A nanobody against a BFN domain

The surface our nanobody covers belongs to a BFN domain-containing protein from Chitinophagaceae. On one side, strands present isoleucine, alanine, leucine and tyrosine. Beside them runs a helix, largely nonpolar on this face but carrying a glutamine and a glutamate.

Here is the target: MTKKELHIIALSASESSPENYALILEEPQSKVRVPIIIGAFEAQSIAVYFERMKIARPLTYDLFKNTIESLNATVKEVVIHNLIDNVFHAWLIIENNNKEAIKIDARASDAIAIGIRFDAPVFIYDFVLDEASVAESEKRLSLLRGSLAHYSDEALEDLLEDLLRKEDYESAARIRDMIEKRRSRQR

And here is the starting nanobody: QVQLQESGGGSVQAGGSLKLSCAASGRGFSIVQIGWFRQAPGQDREFVATIMSNGYAYYADSVKGRFTISRDNAKNTGYLQMNSLKPEDTAVYYCAALVLLRDGDLELRGYWGQGTQVTVSS

Predicted structure:
């Protein structure tokens, strides 16, 4: 299996639903994009990293970083290794002080939030990238791309229906929250 | 808290150029991402371009190669340089920013400007 590196190119969120975000990743040679639906806490934690913000108290993912470093280990890479029913599965690859690799199962959002704190590269296997093809996702991705207010209610409901049919309940819950908040603000 | 103000809109002949600015004002924030969207009469709002604080920029296919997004982090200002303008680019252009607020607990929020008109004559 061949791995491809991904770059974080955008963090998209609804103006009317600040609890639901999309993390947009891109494979730089093919320009294929991979949207990952994430919660507000994961998005906030990623944003703190990109801004290099000094914070008074460690957030949850800073605690993970401190814990890993306290055990004389490091995160070498994040690998998005499968897409099962529209849910991304990831490994956090930790190297201990004996140079042994340890694979930790994680949600892609958590793996990325922890991994970036080690400046670890994010990879995806070719077959996962093909399954997550932007051509198949482009309709939904265009509603996520570039930030906040591009979700039509109809497009969000279509995405929610698809996620529910595929039993991605974590992502579906996030999309449902976005729809509910849009309806409340429109009233 | 945070307010966004667009400037630089106006009328121009086809093939001309305009530069839009989006200035963010307020206290206790960092801009994670600045983006531009546009809306022509009778159409849905569409994405134009976005740029993250680390400099990664992304463009809609319809503007790639003609538009350049940039930002000045010290001034909390984003820019959209629009070259080789076409009548199809006529729209109200909205700035959007994804902002990390420092208010005891951290909060990530989106803000929109009020829009600036761009009109491209054939």
């Amino acid at each position: 299996m061949t791995k491809k590196e991904l770059h974080i190119i955008a963090l998209s969120a609804s103006e009317s639903s600040p609890e639901n975000y999309a993390l947009i990743l891109e494979e730089p040679q093919s320009k294929v994009r991979v949207p990952i639906i994430i919660g507000a806490f994961e998005a906030q934690s990623i944003a703190v990293y990109f801004e290099r913000m000094k914070i008074a108290r460690p957030l949850t993912y800073d605690l993970f970083k401190n814990t890993i470093e306290s055990l004389n280990a490091t995160v070498k890479e994040v690998v998005i290794h499968n897409l099962i029913d529209n849910v991304f599965h990831a490994w956090l690859i930790i190297e201990n002080n004996n140079k042994e690799a340890i694979k930790i199962d994680a949600r892609a959002s958590d793996a990325i939030a922890i991994g970036i704190r080690f400046d670890a590269p994010v990879f995806i296997y070719d077959f996962v990238l093909d399954e997550a093809s932007v051509a198949e996702s482009e309709k939904r991705l265009s509603l996520l791309r570039g930030s906040l207010a591009h979700y039509s209610d109809e497009a969000l409901e279509d995405l929610l229906e698809d996620l529910l049919r595929k039993e991605d309940y974590e992502s579906a819950a996030r999309i449902r929250d976005m729809i509910e908040k849009r309806r409340s603000r429109q009233r | 808290q945070v307010q966004l103000q667009e400037s630089g809109g106006g009328s121009v002949q086809a093939g001309g150029s305009l530069k839009l600015s989006c200035a963010a004002s307020g206290r206790g924030f960092s801009i994670v991402q600045i983006g531009w969207f546009r809306q022509a009469p009778g159409q849905d709002r569409e994405f134009v371009a976005t740029i993250m604080s680390n400099g990664y920029a992304y463009y809609a296919d319809s503007v790639k190669g003609r538009f350049t997004i940039s930002r000045d982090n010290a001034k909390n200002t984003g820019y959209l340089q629009m070259n080789s303008l076409k009548p199809e680019d006529t729209a109200v252009y909205y700035c959007a920013a994804l902002v990390l607020l420092r208010d005891g607990d951290l909060e990530l929020r989106g803000y929109w400007g009020q829009g600036t008109q761009v009109t491209v004559s054939s």

Every structure and every shift in binding here comes from prediction, not measurement. We make each mutant from the best nanobody so far, the current lead, and compare the two.

We begin in CDR2. If Thr50→Val is introduced, binding is predicted to weaken sharply. The threonine only grazes target Ala10, yet swapping its hydroxyl for a methyl leaves no reliable model of the complex. So slight a contact doesn't explain the loss.

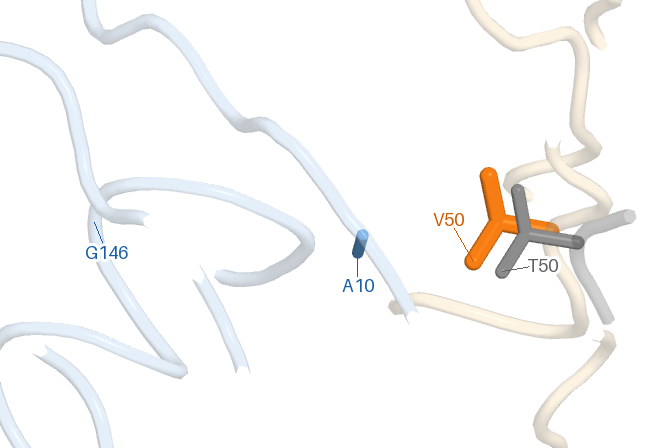
Thr50→Val near target Ala10 and Gly146, with the old side chain gray, the new one orange and target residues blue. Only one of the repeated predictions is pictured each time, with dashes for its possible hydrogen bonds; the description keeps to bonds found in a majority of the models.

Next comes Tyr58→Val + Glu107→Pro, and the predicted effect on affinity is beneficial. In CDR2, valine gives up the tyrosine's hydrogen bonds to target Arg33 and Arg145 but still rests against Ile9. In CDR3, position 107 skims target Gln44 either way, while binder Leu106 stops packing against that glutamine. Lost contacts hardly explain a gain, though proline may stiffen the loop. We keep both changes.

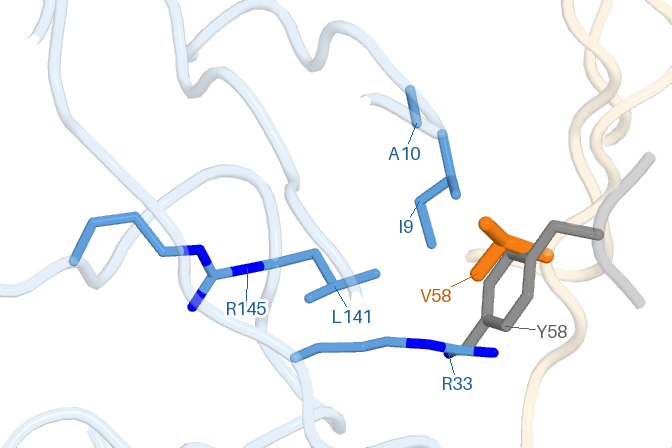
Tyr58→Val with target Ile9, Arg33 and Arg145.

Engineered into the current lead, Ile31→Leu + Tyr56→Arg greatly loosens predicted binding. Position 31, in CDR1, still brushes target Glu51, and position 56, in CDR2, still meets target Ile9. But the nanobody shifts, and its Gln33 no longer packs against target Ala10. Arginine may suit a nonpolar neighbor poorly, although either change could be responsible.

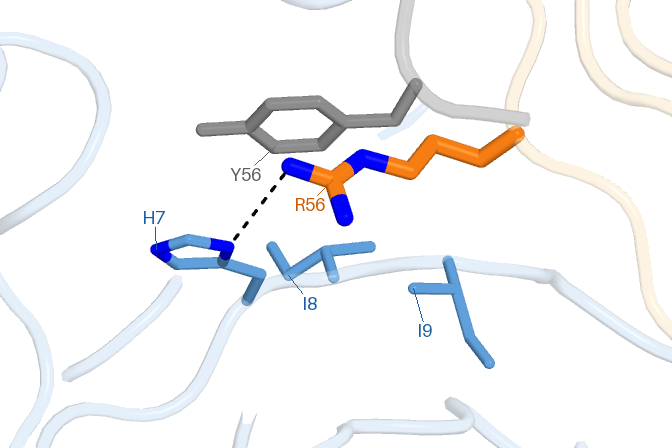
Tyr56→Arg beside target His7, Ile8 and Ile9.

Tyr56→Lys + Leu106→Gly, placed in the current lead, shifts computed binding very unfavorably. Beforehand, the tyrosine lies on target Ile9, while the leucine touches target Ile55 and hydrogen-bonds through its backbone to target Gln44. Afterward, no convincing complex emerges. Glycine may make CDR3 too flexible, but we can't separate its effect from the lysine's.

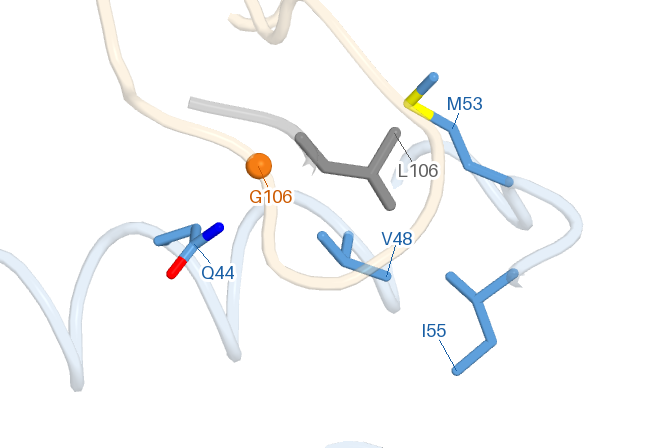
Leu106→Gly, overlaid on the earlier pose, with target Gln44 and Ile55.

The modelled interaction between the target and the Ser53→Trp mutant suffers badly. This CDR2 serine donates a hydrogen bond to Glu51 on the target helix. With tryptophan, the nanobody can't be placed with confidence, which suggests that a large ring is a poor substitute for a small hydroxyl here.

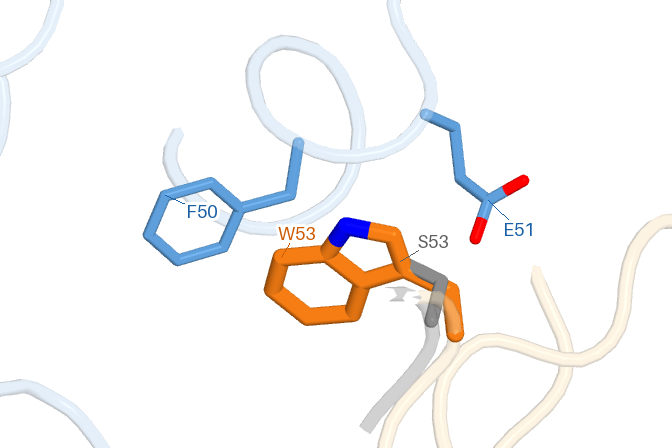
Ser53→Trp beside target Phe50 and Glu51.

If we introduce Leu106→Ile alone, binding is expected to weaken greatly. The leucine's contacts with target Gln44 and Ile55 give way to an uncertain arrangement. Isoleucine is the same size but branches closer to the backbone, so it may disturb the loop shape that presents the hydrogen bond.

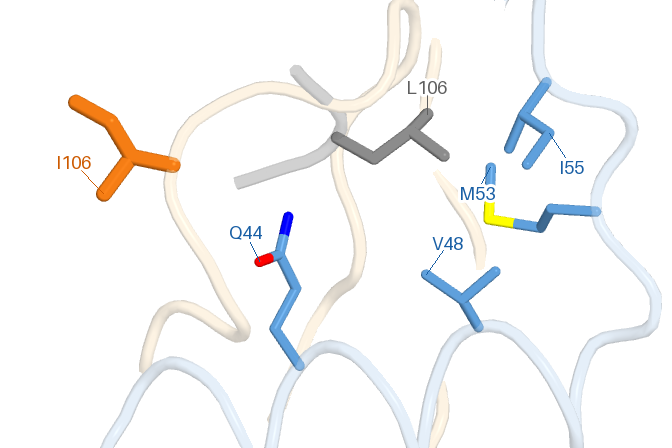
Leu106→Ile, overlaid on the earlier pose, with target Gln44, Val48 and Ile55.

For Gly110→Gln, in CDR3, the computed effect on affinity is beneficial. Glycine has no lasting contact with the target, whereas glutamine reaches Ala13 in a target loop, and the nanobody settles differently. The longer side chain plausibly covers surface that glycine cannot. This mutant becomes the current lead.

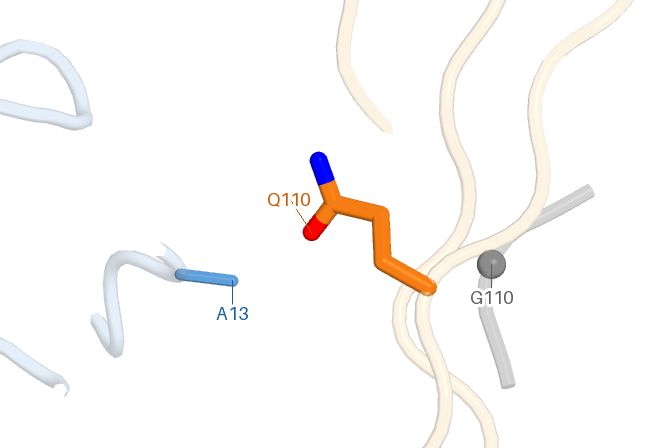
Gly110→Gln beside target Ala13.

Engineered into that lead, Ser30→Lys + Tyr56→Ser + Val58→Leu + Asp105→Gly tightens predicted binding. In CDR1, position 30 trades a hydrogen bond with target Glu51 for packing against Met53, a job suited to lysine's long carbon chain. Binder position 56 loses a hydrogen bond to target His7 but stays on Ile9, and position 58 moves from target Ile9 to Arg33. In CDR3, position 105 gives up its backbone hydrogen bond to target Gln44. We can't credit any one change, and all four go forward.

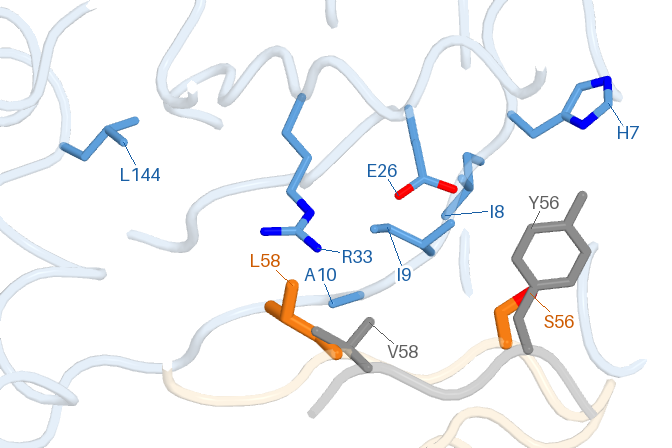
Val58→Leu and Tyr56→Ser with target His7, Ile9 and Arg33.

Leu100→Met + Gly104→Ile, placed in the current lead, moves modelled binding far in the unfavorable direction. Both sit in CDR3. Methionine touches the same target residues as leucine, namely Ala47, Val48, Glu51 and Met53, and position 104 has no steady partner before or after. Binder Tyr59 even gains a backbone hydrogen bond to target Arg33, so the contacts leave this result unexplained.

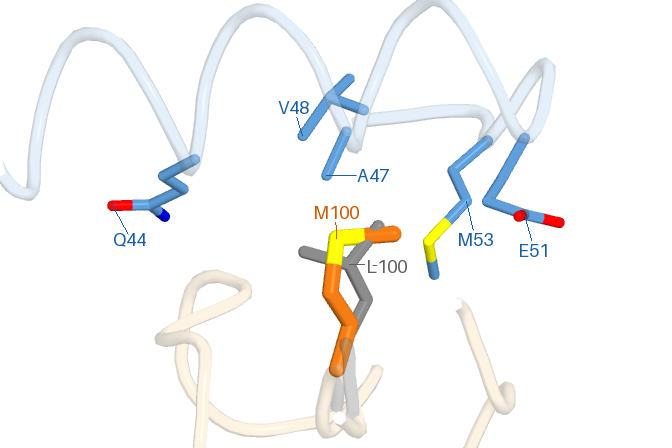
Leu100→Met with target Ala47, Val48, Glu51 and Met53.

With Met52→Phe + Ser56→Tyr + Leu58→Phe + Leu106→Pro, the predicted interaction suffers heavily. The CDR2 methionine spans target Ile9, Ala10 and Phe50, whereas phenylalanine meets Ala10 and Leu11. Binder positions 56 and 58 keep their partners, but proline, which has no backbone NH, loses the bond to target Gln44. The whole nanobody moves, parting its Val32 from target Ala47 and breaking its Gln33 hydrogen bond to target Leu11 and its Arg45 salt bridge to target Glu15. The added rings, the proline or both could be the cause.

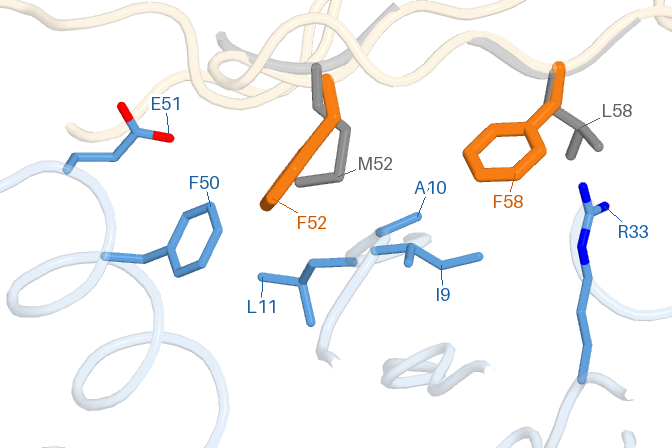
Met52→Phe and Leu58→Phe with target Ala10, Leu11, Arg33 and Phe50, the old binder overlaid on the new pose.

If Arg102→Lys is introduced into CDR3, binding is predicted to stay about the same. Lysine sits against target Met53, which arginine only grazes, while binder Leu98 loses touch with target Tyr21. The charge is conserved, and the two packing differences may cancel. We keep the arginine.

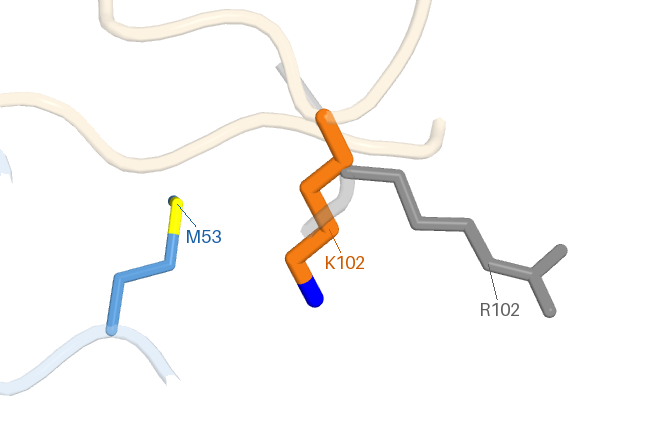
Arg102→Lys beside target Met53.

For Ile31→Tyr + Ser53→Met, the expected effect on affinity is strongly detrimental. Both original residues face target Glu51, the isoleucine lightly and the serine through its hydrogen bond, and the mutant finds no dependable binding position. Methionine cannot replace that bond, though the tyrosine may also contribute.

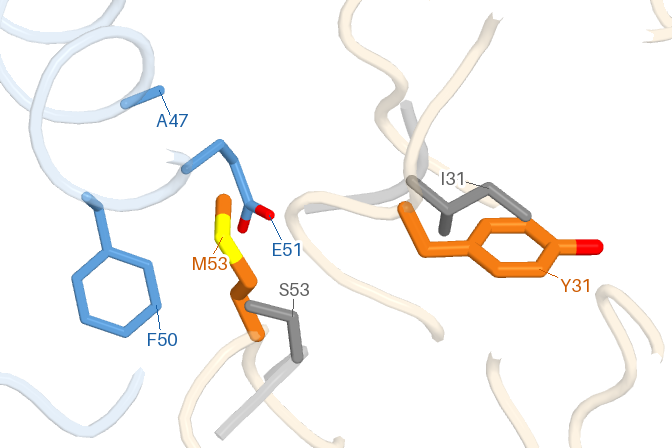
Ser53→Met and Ile31→Tyr, overlaid on the earlier pose, with target Ala47, Phe50 and Glu51.

Built into the current lead, Ile31→Thr + Ser56→Gln loosens computed binding severely. The isoleucine brushes target Glu51 and the serine rests on target Ile9, but the mutant's contacts are too uncertain to read. Perhaps the isoleucine supports the shape of CDR1, though we haven't changed it alone.

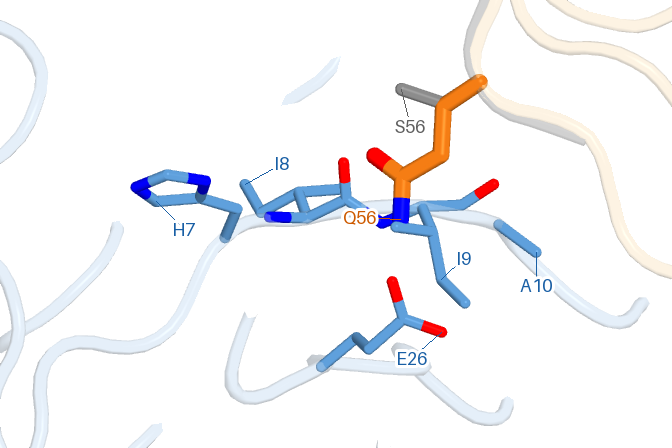
Ser56→Gln, overlaid on the earlier pose, with target His7, Ile9 and Glu26.

Leu100→Tyr + Gly105→Asn, placed in the current lead, gives a large unfavorable shift in predicted binding. Tyrosine keeps target Val48 and Met53 and picks up Gln44, but leaves Ala47 and Glu51. Asparagine loses glycine's faint touch on target Gln44. The nanobody repositions, its Lys30 leaving target Met53 and its Asn54 leaving target Phe50. The ring may be too bulky for the leucine's seat on the helix, but the changes aren't separated.

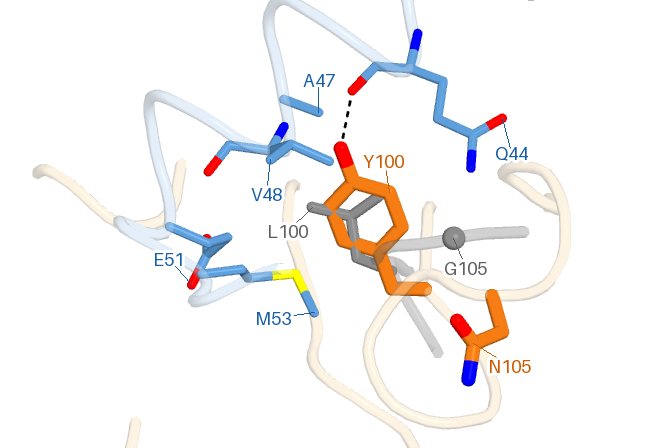
Leu100→Tyr and Gly105→Asn with target Gln44, Ala47, Val48 and Met53.

The modelled interaction between the target and the Ser53→Asn mutant suffers greatly. Asparagine still hydrogen-bonds to target Glu51 and now packs against it too. So the bond alone seems insufficient, and small size probably matters, which fits tryptophan and methionine as well.

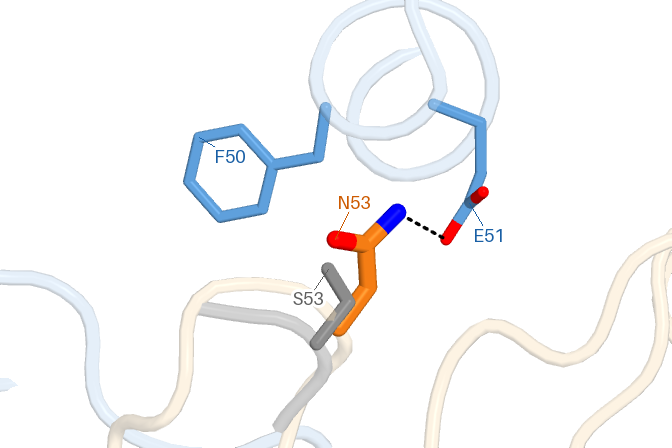
Ser53→Asn beside target Phe50 and Glu51.

The best design overall carries Ser30→Lys + Tyr56→Ser + Tyr58→Leu + Asp105→Gly + Glu107→Pro + Gly110→Gln. It is predicted to bind far better than the start, with a confidently modelled interface.

Here is its sequence: QVQLQESGGGSVQAGGSLKLSCAASGRGFKIVQIGWFRQAPGQDREFVATIMSNGSALYADSVKGRFTISRDNAKNTGYLQMNSLKPEDTAVYYCAALVLLRDGGLPLRQYWGQGTQVTVSS

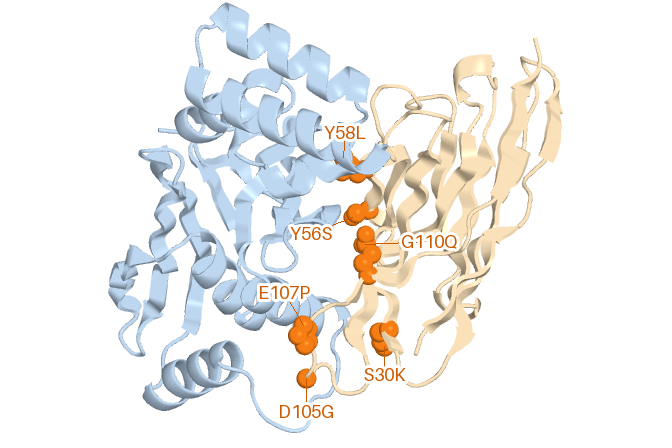
The final complex, with the target pale blue, the binder pale orange and side chains that differ from the start as orange spheres.

So what does this target want? The predictions favor aliphatic side chains over its helix, supplied by binder Val32, Leu100 and Leu108, with the binder's Met52 bridging strand and helix and its Leu98 covering target Leu11 and Tyr21. Around these lie polar links, from binder Gln33 to the backbone of target Leu11, binder Arg45 to target Glu15, binder Ser53 to target Glu51, and the backbone of binder Leu106 to target Gln44.

On the binder, the clearest predicted preferences come from single changes: threonine at 50, a small serine at 53, leucine over isoleucine at 106, and glutamine over glycine at 110, with either arginine or lysine at 102. Lys30, Ser56, Leu58, Gly105 and Pro107 are favored only as members of groups. The predictions argue against enlarging position 53 and, less certainly, against replacing Ile31 or putting rings at 52 and 100. They also warn against assuming that a swap is harmless because it preserves size.